Minibinder variants against a DUF4440 domain-containing protein

The target was a DUF4440 domain-containing protein from Pontibacter.

Target sequence: MRHLLTLLGLACILCSCGNGGQNNGTTADGHAASLEAVQEEPVRQQNTAAPDTAAFQQAFDQFFNALQSGDTAALNAFIDPEQGLWLIEQPGALPSYTHFSKVQEVKRQYQQRPFTSINQQLKQCQLQQREAFPEFDCADMDQGASGYAEDGCFYTTNTSGFQNSDMWQYANLTEQQAQQVQEMQQQVEATVLHTGTSYRFHFGYRNGRWRLLFADLRVPCSA

Starting binder sequence: SREANERIERILTEAAKRSRTYEEIRERAMADFRAQGIDAEPLARYLFGEGSYYLQSLLRRYRRR

Co-folded model of the target and the binder:
């Protein structure tokens, strides 16, 4: 019968791992089962949102505290030493990307201000998780509001929108820079939105910790 | 390339100067992209999606009243 096939590739192996709760750590299994490592499966979702939520929130709180205190040494721990940080600005009609290796090297296009100058507007950022960010409307900003339907500091792990963005194509990047941006976009696993400023901070888990990969300092609908 | 992006920037800026609404910026810019042979499909996804709010900043900048 087909029992050989069933017995071999089947639920037995998968089921036997489920009870242990050890990541299906059926080691012998590592021989055969882990052959998926041979395939570059896009569904490789090793980092489920639930287990990483508390860890990200703690990492962001440390980042935000370092930012508010102006502690550049602590901030640099959030910059990946190999990949650095990209600042996204838009002084004209197209986005502008600038790369920095360390926080103290950051120069915003607005008056060449340091990265920590954003503290004047950020004030507070107590994270709340969302599946989607609040709706935005420019008309509300004309009345002194933020433009978002709900104010706060939100984060989402639904980052495919940024991962799939073609925005970098219009940023006058060299070929090497464009490749680096595309690679770093794929690493974004959490995005923070601060509605009072419209700033977005894109983080990825790299080299054993959460790293700030992109800081988007654009303000929509501002004159 | 840098030259291509500079041309796109000029087209968008001139459209904003001559427009009263976001839709007019869109219509003018897309017409100019077509006339100049610029492949606007990837650009349109950005400009009329996630980037649209930042184009509205240009409209407010050039609005005279």
């Amino acid at each position: 019968m087909r029992h050989l096939l069933t017995l071999l590739g089947l639920a037995c192996i998968l089921c036997s791992c489920g009870n242990g709760g050890q990541n299906n750590g059926t080691t012998a299994d590592g021989h055969a089962a882990s052959l998926e490592a041979v395939q570059e499966e896009p569904v490789r979702q090793q980092n489920t949102a639930a287990p990483d939520t508390a860890a990200f929130q703690q990492a962001f709180d440390q980042f935000f505290n370092a930012l508010q205190s102006g502690d550049t040494a602590a901030l640099n721990a959030f910059i990946d030493p190999e990949q650095g940080l990209w600042l996204i600005e838009q002084p004209g009609a197209l986005p502008s990307y600038t790369h920095f290796s360390k926080v103290q090297e950051v120069k915003r296009q607005y008056q060449q201000r340091p990265f920590t100058s954003i503290n004047q507007q950020l004030k507070q950022c107590q994270l709340q998780q969302r599946e989607a960010f609040p709706e935005f409307d420019c008309a509300d900003m004309d009345q002194g509001a933020s433009g978002y339907a709900e104010d706060g500091c939100f984060y989402t792990t639904n980052t495919s929108g940024f991962q799939n963005s073609d925005m970098w194509q219009y940023a006058n990047l060299t070929e090497q820079q464009a490749q680096q941006v595309q690679e770093m976009q794929q690493q974004v696993e959490a995005t923070v939105l601060h509605t009072g400023t419209s700033y977005r901070f894109h983080f990825g888990y790299r080299n054993g910790r959460w790293r700030l990969l992109f800081a988007d300092l654009r303000v929509p609908c501002s004159a | 390339s840098r030259e291509a992006n500079e041309r796109i920037e000029r087209i968008l800026t001139e459209a904003a100067k001559r427009s009263r609404t976001y839709e007019e910026i869109r219509e003018r810019a897309m017409a100019d992209f077509r006339a100049q042979g610029i492949d606007a499909e990837p650009l349109a996804r950005y400009l009329f999606g996630e980037g649209s709010y930042y184009l509205q900043s240009l409209l407010r900048r050039y609005r005279r009243r």

All structures and changes in binding described here were computed, and none was measured at the bench.

Design 1 combined three binder swaps, Arg2Trp, Tyr46Ile and Tyr54Ala. Arg2 had grazed target Asn172. Tyr46 had hydrogen-bonded to target Gln90 and Arg218 and rested on Pro95 and Met167, while Tyr54 had covered target Gln90, Arg218, Val219 and Pro220. Predicted verdict against the start: a loss. The variant could not be placed reliably on the target. Removing two aromatic rings probably cost much of the buried surface, though no swap was tested separately.

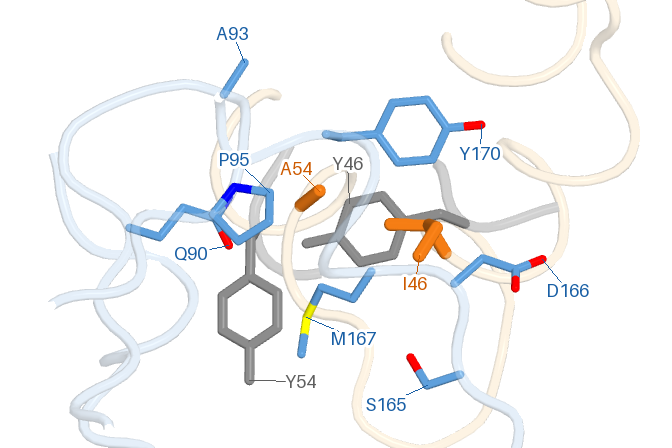
Tyr46Ile and Tyr54Ala near target Gln90, Pro95 and Met167, with old side chains gray, new ones orange and target residues blue. The close-ups each come from a single predicted structure, whose polar contacts are dashed; the text goes by what most predictions agree on, which may be fewer bonds.

Design 2 made the swaps Arg2Ser, Asn5Glu and Glu50Asp. Arg2 had brushed target Asn172, Asn5 had lain against target Tyr170 and hydrogen-bonded to Asn172, and Glu50 had hydrogen-bonded to target Ser165. Carrying these swaps, the binder was predicted to attach less firmly than the start. No dependable pose emerged. Glutamate lacks asparagine's side-chain hydrogen-bond donor, and aspartate has less reach than glutamate, so either change may have broken a polar contact.

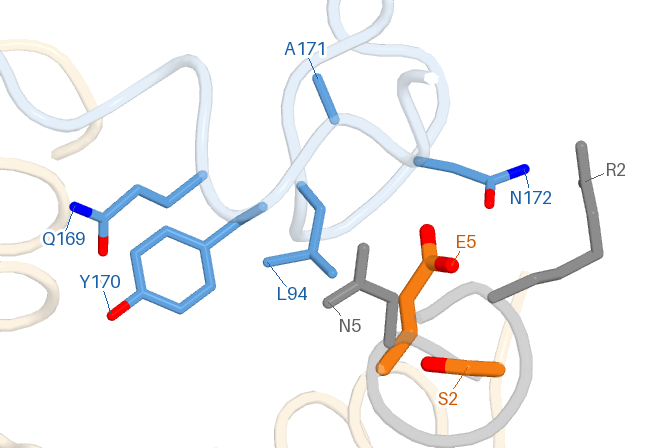
Asn5Glu and Arg2Ser beside target Gln169, Tyr170 and Asn172.

Design 3 tried Pro42Ala, Glu50Asp and Arg61Glu. Hydrogen bonds had joined the backbone of Pro42 to target Tyr170, Glu50 to target Ser165, and Arg61 to the backbone of target Pro91. The variant was dropped, with far worse predicted binding than the start. Its position on the target was uncertain. One possible cause was the charge reversal at binder position 61, since glutamate cannot donate to a backbone carbonyl as arginine can.

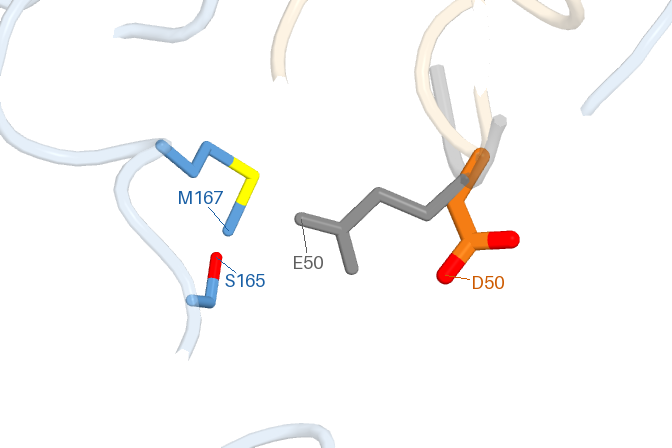
Glu50Asp, laid onto the earlier pose, with target Ser165 and Met167.

Design 4 brought in Arg2Lys, Leu43Tyr and Leu58Arg. Arg2 had only skimmed target Asn172. Leu43 had met target Tyr170 through packing and a backbone hydrogen bond, and Leu58 had rested on target Ala93. With these swaps, engagement was expected to be impaired, and the start remained the running best. No clear binding mode was found. A bulky ring or a long charged side chain may have fitted poorly where a leucine had been.

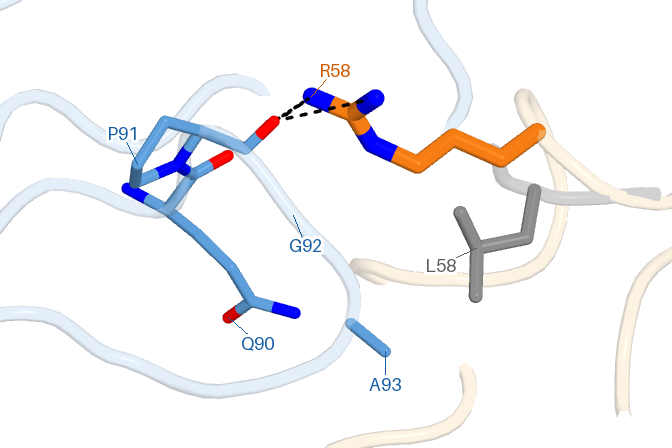
Leu58Arg beside target Gln90, Pro91, Gly92 and Ala93.

Design 5 combined Ala31Arg and Arg34Lys in the binder's second helix with Gly51Asn in its third. None of the old residues had kept a consistent contact with the target. Predicted verdict: a large gain, and all three swaps entered the running best.

The new Asn51 hydrogen-bonded to target Gln90 and the backbone of Ala93, while Arg31 and Lys34 made no lasting contact. Binder Asn5 gained a bond to the backbone of target Gln169, and binder Glu9 and Leu12 settled against target Leu94. Some packing on target Asn172, Gly92 and Cys138 was lost. An amide both donates and accepts hydrogen bonds, which suits an exposed loop, so Asn51 offered a plausible explanation, but its effect was not separated from the other two swaps.

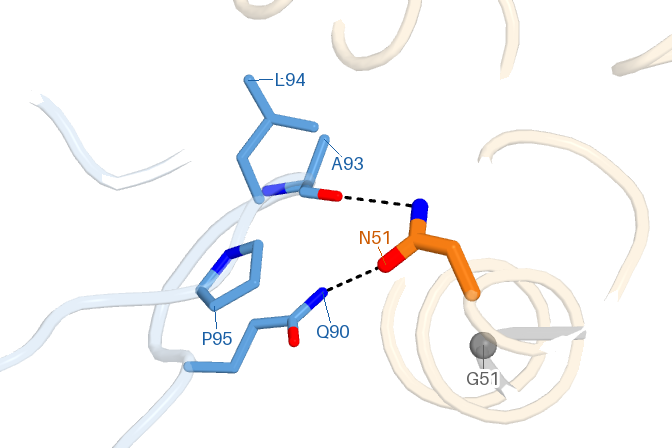
Gly51Asn with target Gln90, Ala93, Leu94 and Pro95.

Design 6 tried Asn5Ile, Glu9Asp and Asn51Gln. Asn5 had bonded to the backbone of target Gln169 and touched Tyr170, Glu9 had bonded to the backbone of target Ala93 and Leu94, and Asn51 had bridged target Gln90 and Ala93. Carrying these swaps, the binder was predicted to attach far less firmly than the running best. In a shifted pose, Ile5 lay against target Leu94 and Asn172, Asp9 kept only the bond to target Ala93, and Gln51 scarcely reached target Gln90. Binder Tyr53 also lost its backbone bond to target Cys221. The polar contacts seemed to depend on side-chain length as well as chemistry.

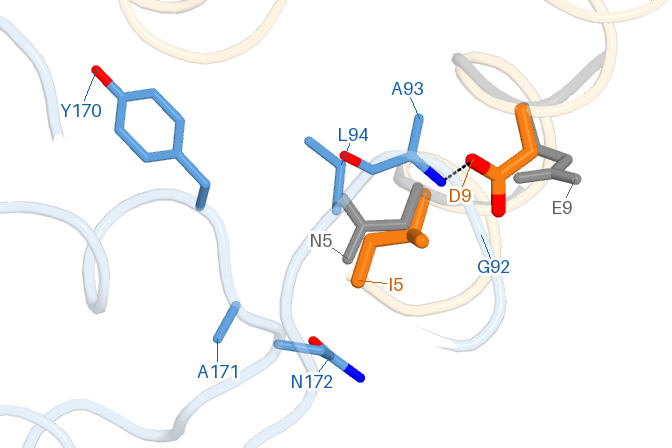
Asn5Ile and Glu9Asp near target Ala93, Leu94 and Asn172, with the old binder laid onto the new pose.

Design 7 made one swap, Leu43His, where the leucine had leaned on target Tyr170. The variant was set aside, as its computed binding was far worse than that of the running best. It gave no trustworthy pose. A rigid, polar ring may have been hard to accommodate beside the target's tyrosine.

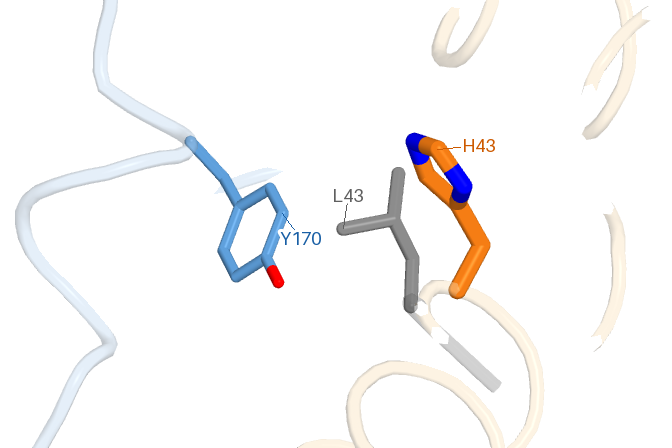
Leu43His, laid onto the earlier pose, beside target Tyr170.

Design 8 tested Asn5Gln alone. Asn5 had hydrogen-bonded to the backbone of target Gln169 and sat against Tyr170. With this swap, engagement was expected to be severely impaired. The binder could not be positioned with confidence. Glutamine carries the same amide one carbon farther out, which suggested that this site needed the shorter reach of asparagine.

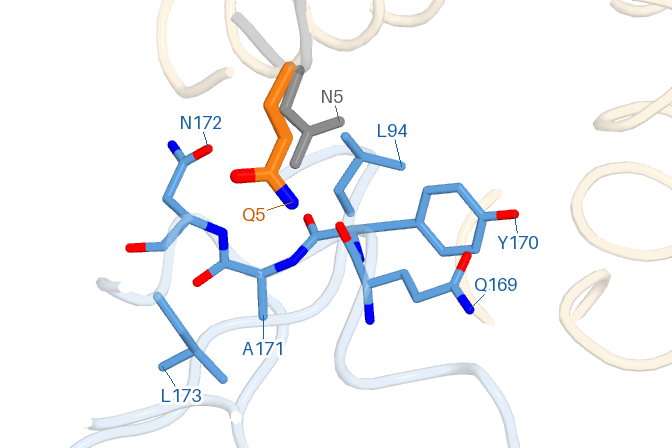
Asn5Gln, laid onto the earlier pose, near target Gln169, Tyr170 and Ala171.

Design 9 combined Tyr46Val, Leu58Ser and Arg64Leu. Tyr46 had nestled among target Pro95, Met167 and Tyr170, Leu58 had covered target Gly92 and Ala93, and Arg64 had touched target Ala223. Predicted verdict: a large loss. Val46 met target Asp166, Met167 and Tyr170 but no longer Pro95. Ser58 hydrogen-bonded to the backbone of target Gly92, and Leu64 found no regular partner. The binder's first helix also lost contacts with target Leu94. The new polar contact apparently did not make up for the packing that larger side chains had supplied.

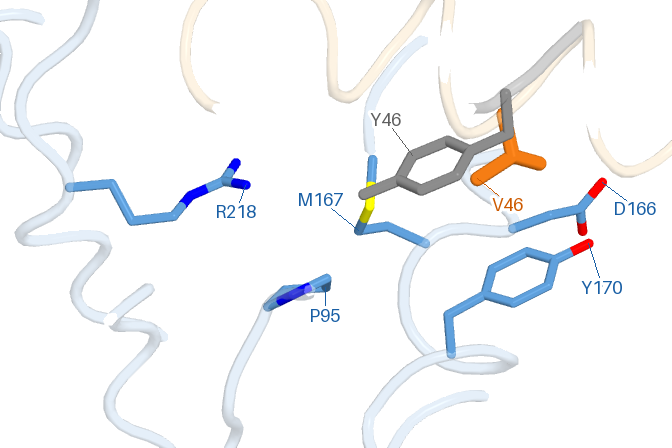
Tyr46Val among target Pro95, Asp166, Met167 and Tyr170.

Design 10 brought in Glu9Asp, Leu58Met and Arg64Lys. Glu9 had bonded to the backbone of target Ala93 and Leu94, Leu58 had lain on target Gly92 and Ala93, and Arg64 on target Ala223. Carrying these swaps, the binder was predicted to hold far less firmly. Met58 kept the leucine's contacts, but Asp9 lost the hydrogen bond to target Leu94, and neither Lys64 nor binder Arg60 stayed against target Ala223. Every charge was conserved, so side-chain reach and shape were the likelier causes.

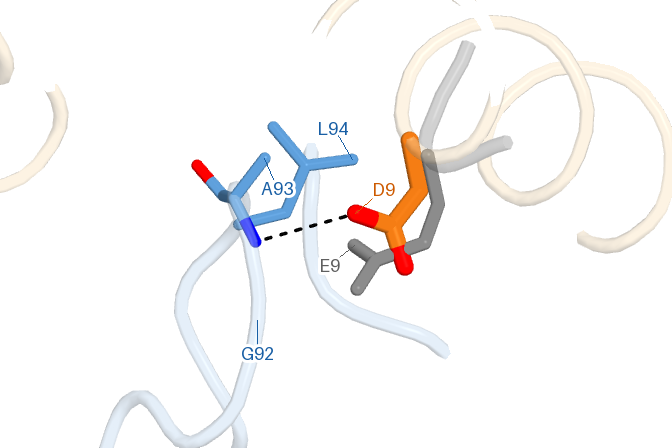
Glu9Asp beside target Gly92, Ala93 and Leu94.

Design 11 tried Arg2Lys, Glu9Val and Ser57Met. Arg2 had been in faint contact with target Asn172, and Glu9 had held the backbone of target Ala93 and Leu94. Ser57 had hydrogen-bonded to the backbone of target Val219, Cys221 and Ser222. The variant was dropped for far worse predicted binding. No reliable complex was obtained. Neither valine nor methionine can reproduce those hydrogen bonds, and methionine may also have crowded the small space that serine had filled.

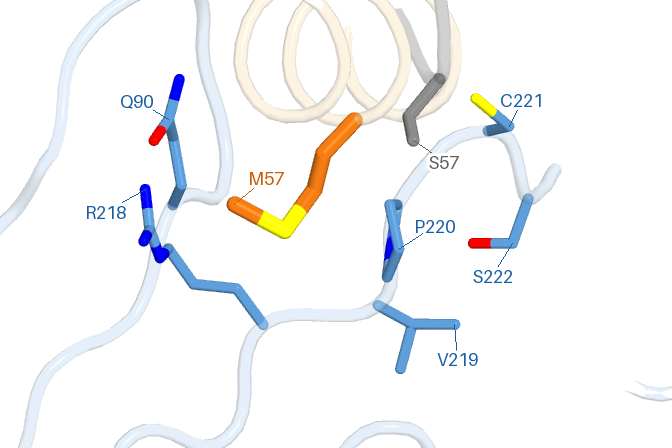
Ser57Met, laid onto the earlier pose, near target Val219, Cys221 and Ser222.

Design 12 made the swaps Tyr54Ala, Ser57Glu and Leu58Ala. Tyr54 had spanned target Gln90 and Arg218 to Pro220, Ser57 had bonded to the target backbone around Cys221, and Leu58 had touched target Gly92 and Ala93. With these swaps, engagement was expected to be greatly impaired. The binding mode was left unresolved. The alanines probably stripped packing from both target loops, while glutamate may have placed a negative charge near backbone carbonyls.

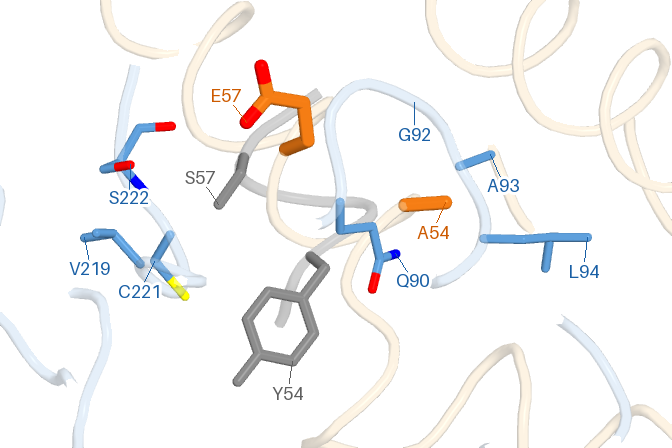
Tyr54Ala and Ser57Glu, laid onto the earlier pose, with target Gln90, Val219 and Cys221.

Design 13 tested Leu55Met, where the leucine had rested on target Ala93. Predicted verdict: a loss. Met55 only grazed that alanine, and binder Asn51 traded its bonds to target Gln90 and Ala93 for one to Arg218. Binder Leu12 also came away from target Leu94. The branched leucine may have seated this target loop better than flexible methionine did, helping to keep the neighbouring hydrogen bonds aligned.

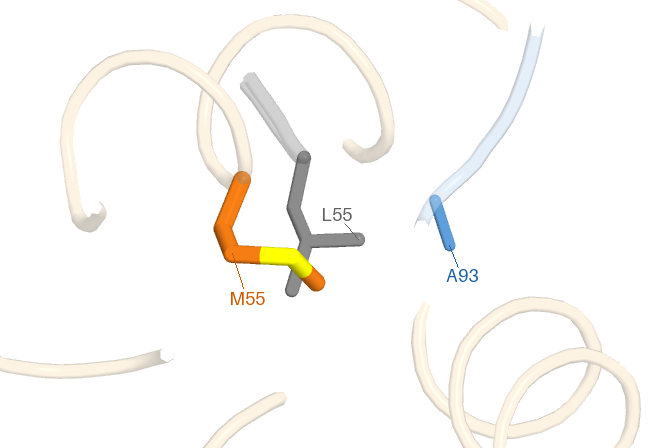
Leu55Met beside target Ala93.

Design 14 tested Leu43Gly, where the leucine had leaned on target Tyr170. Carrying this swap, the binder was predicted to attach more firmly, and Gly43 joined the running best. The glycine hardly met target Tyr170, but the pose shifted and binder Glu50 formed a salt bridge with target Arg218. Binder Glu9 gave up its packing on target Ala93 and its bond to the Leu94 backbone. Removing the side chain perhaps let the binder settle differently, a reading that also fitted the losses with histidine and, among other swaps, tyrosine here.

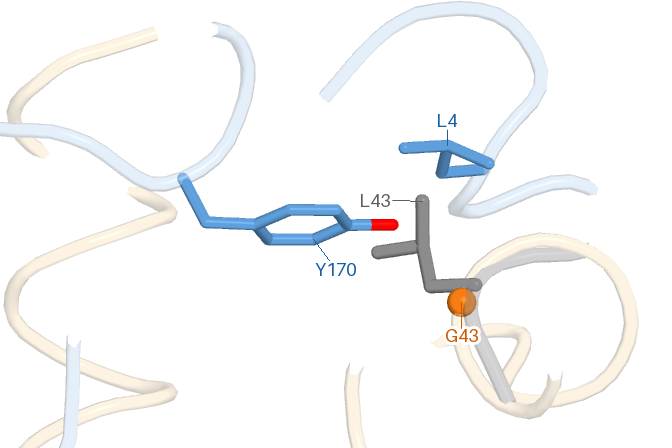
Leu43Gly near target Leu4 and Tyr170, with the old binder laid onto the new pose.

Design 15 tested Arg26Asp in the binder's second helix, where the arginine had made no persistent target contact. The variant was dropped, with far worse computed binding than the running best. It had no convincing pose, and the contacts did not explain the result. The charge reversal might have disturbed the binder's own fold or its overall electrostatics.

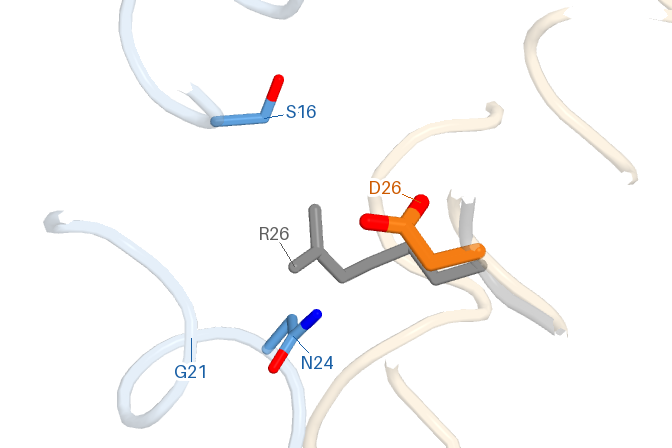
Arg26Asp, laid onto the earlier pose, with target Ser16, Gly21 and Asn24.

Design 16 combined Gly37Leu, Pro42Leu and Ser57His. Gly37, in a binder loop, had no regular target partner, Pro42 had brushed target Tyr170, and Ser57 had bonded to the backbone of target Val219, Cys221 and Ser222. With these swaps, engagement was expected to be badly impaired. No pose could be trusted. Histidine, like methionine and glutamate, was probably too large for position 57, although replacing a glycine and a proline could also have altered the turn into the third helix.

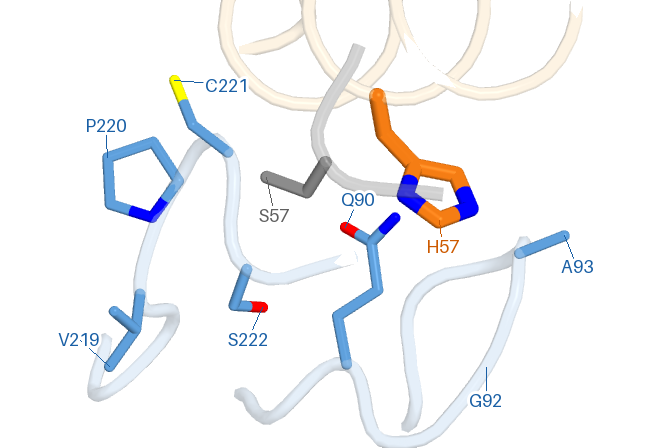
Ser57His near target Val219, Pro220, Cys221 and Ser222.

Design 17 tried Glu41Asp, Glu50Asp and Asn51Gly. Glu41 had made no sustained target contact, Glu50 had paired with target Arg218, and Asn51 had bonded to target Gln90 and Ala93. Predicted verdict: a large loss. The pose moved, none of the new residues held on to the target, and binder Leu55 left target Ala93. Losing the salt bridge and the amide's hydrogen bonds together was the likely reason, though their shares could not be separated.

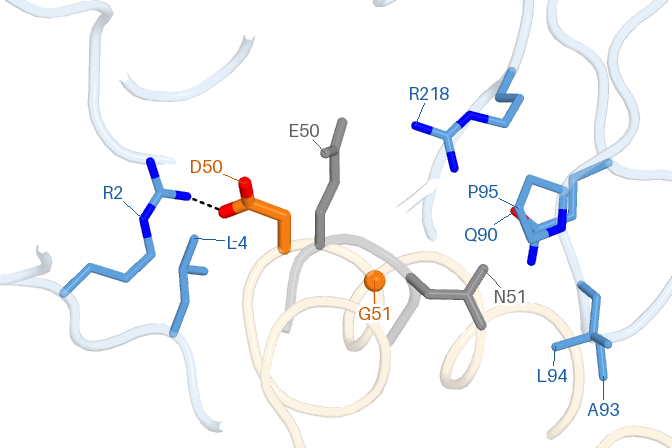
Asn51Gly and Glu50Asp with target Gln90, Ala93 and Arg218.

Design 18 brought in Glu9Leu, Asp39Pro and Tyr54Phe. Glu9 had lain against target Leu94, Asp39 had skimmed target Leu5, and Tyr54 had covered target Gln90 and Arg218 to Pro220. Carrying these swaps, the binder was predicted to attach far less firmly. Its placement was too uncertain to show new contacts. The missing carboxylate, the missing hydroxyl or a binder loop stiffened by proline could each have contributed.

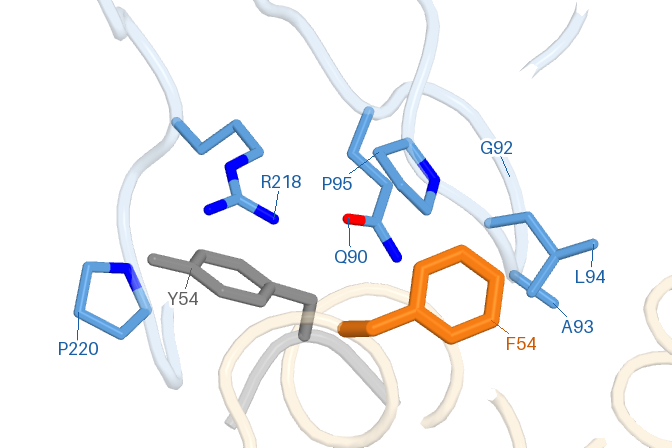
Tyr54Phe, laid onto the earlier pose, near target Gln90, Arg218 and Pro220.

The best overall was design 14, which carried Ala31Arg, Arg34Lys, Leu43Gly and Gly51Asn. Its interface was modelled with confidence, and its predicted binding was far better than that of the start.

Final binder sequence: SREANERIERILTEAAKRSRTYEEIRERAMRDFKAQGIDAEPGARYLFGENSYYLQSLLRRYRRR

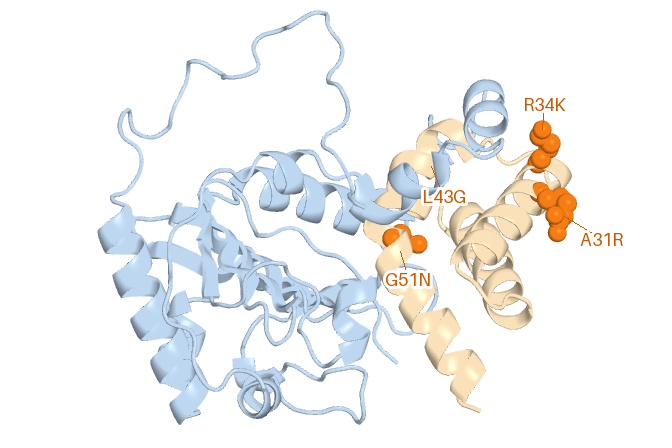
The whole final complex, with the target pale blue, the binder pale orange and side chains that differ from the start as orange spheres.

The predictions favored a binder whose third helix engaged two target loops, Gln90 to Pro95 and Arg218 to Ala223. Binder Tyr46, Tyr53 and Tyr54 supplied broad aromatic packing, and Leu55 and Leu58 covered target Ala93. Short polar side chains suited the exposed backbone, with Asn51 facing target Gln90 and Ala93 and Ser57 tucked beside target Cys221. Binder Glu50 had the reach to pair with target Arg218, while binder Arg60, Arg61 and Arg64 added contacts near the helix end. On the first helix, Asn5 bonded to the backbone around target Tyr170, and Ile8, Glu9 and Leu12 lay against target Leu94. Glycine did best of the residues tried at binder position 43.

Single swaps argued against glutamine at binder position 5, aspartate at 26, histidine at 43 and methionine at 55. Less certainly, because the swaps came in groups, the predictions also disfavored shortening Glu9 or Glu50, replacing Asn51, enlarging Ser57 and trimming Tyr46, Tyr54 or Leu58.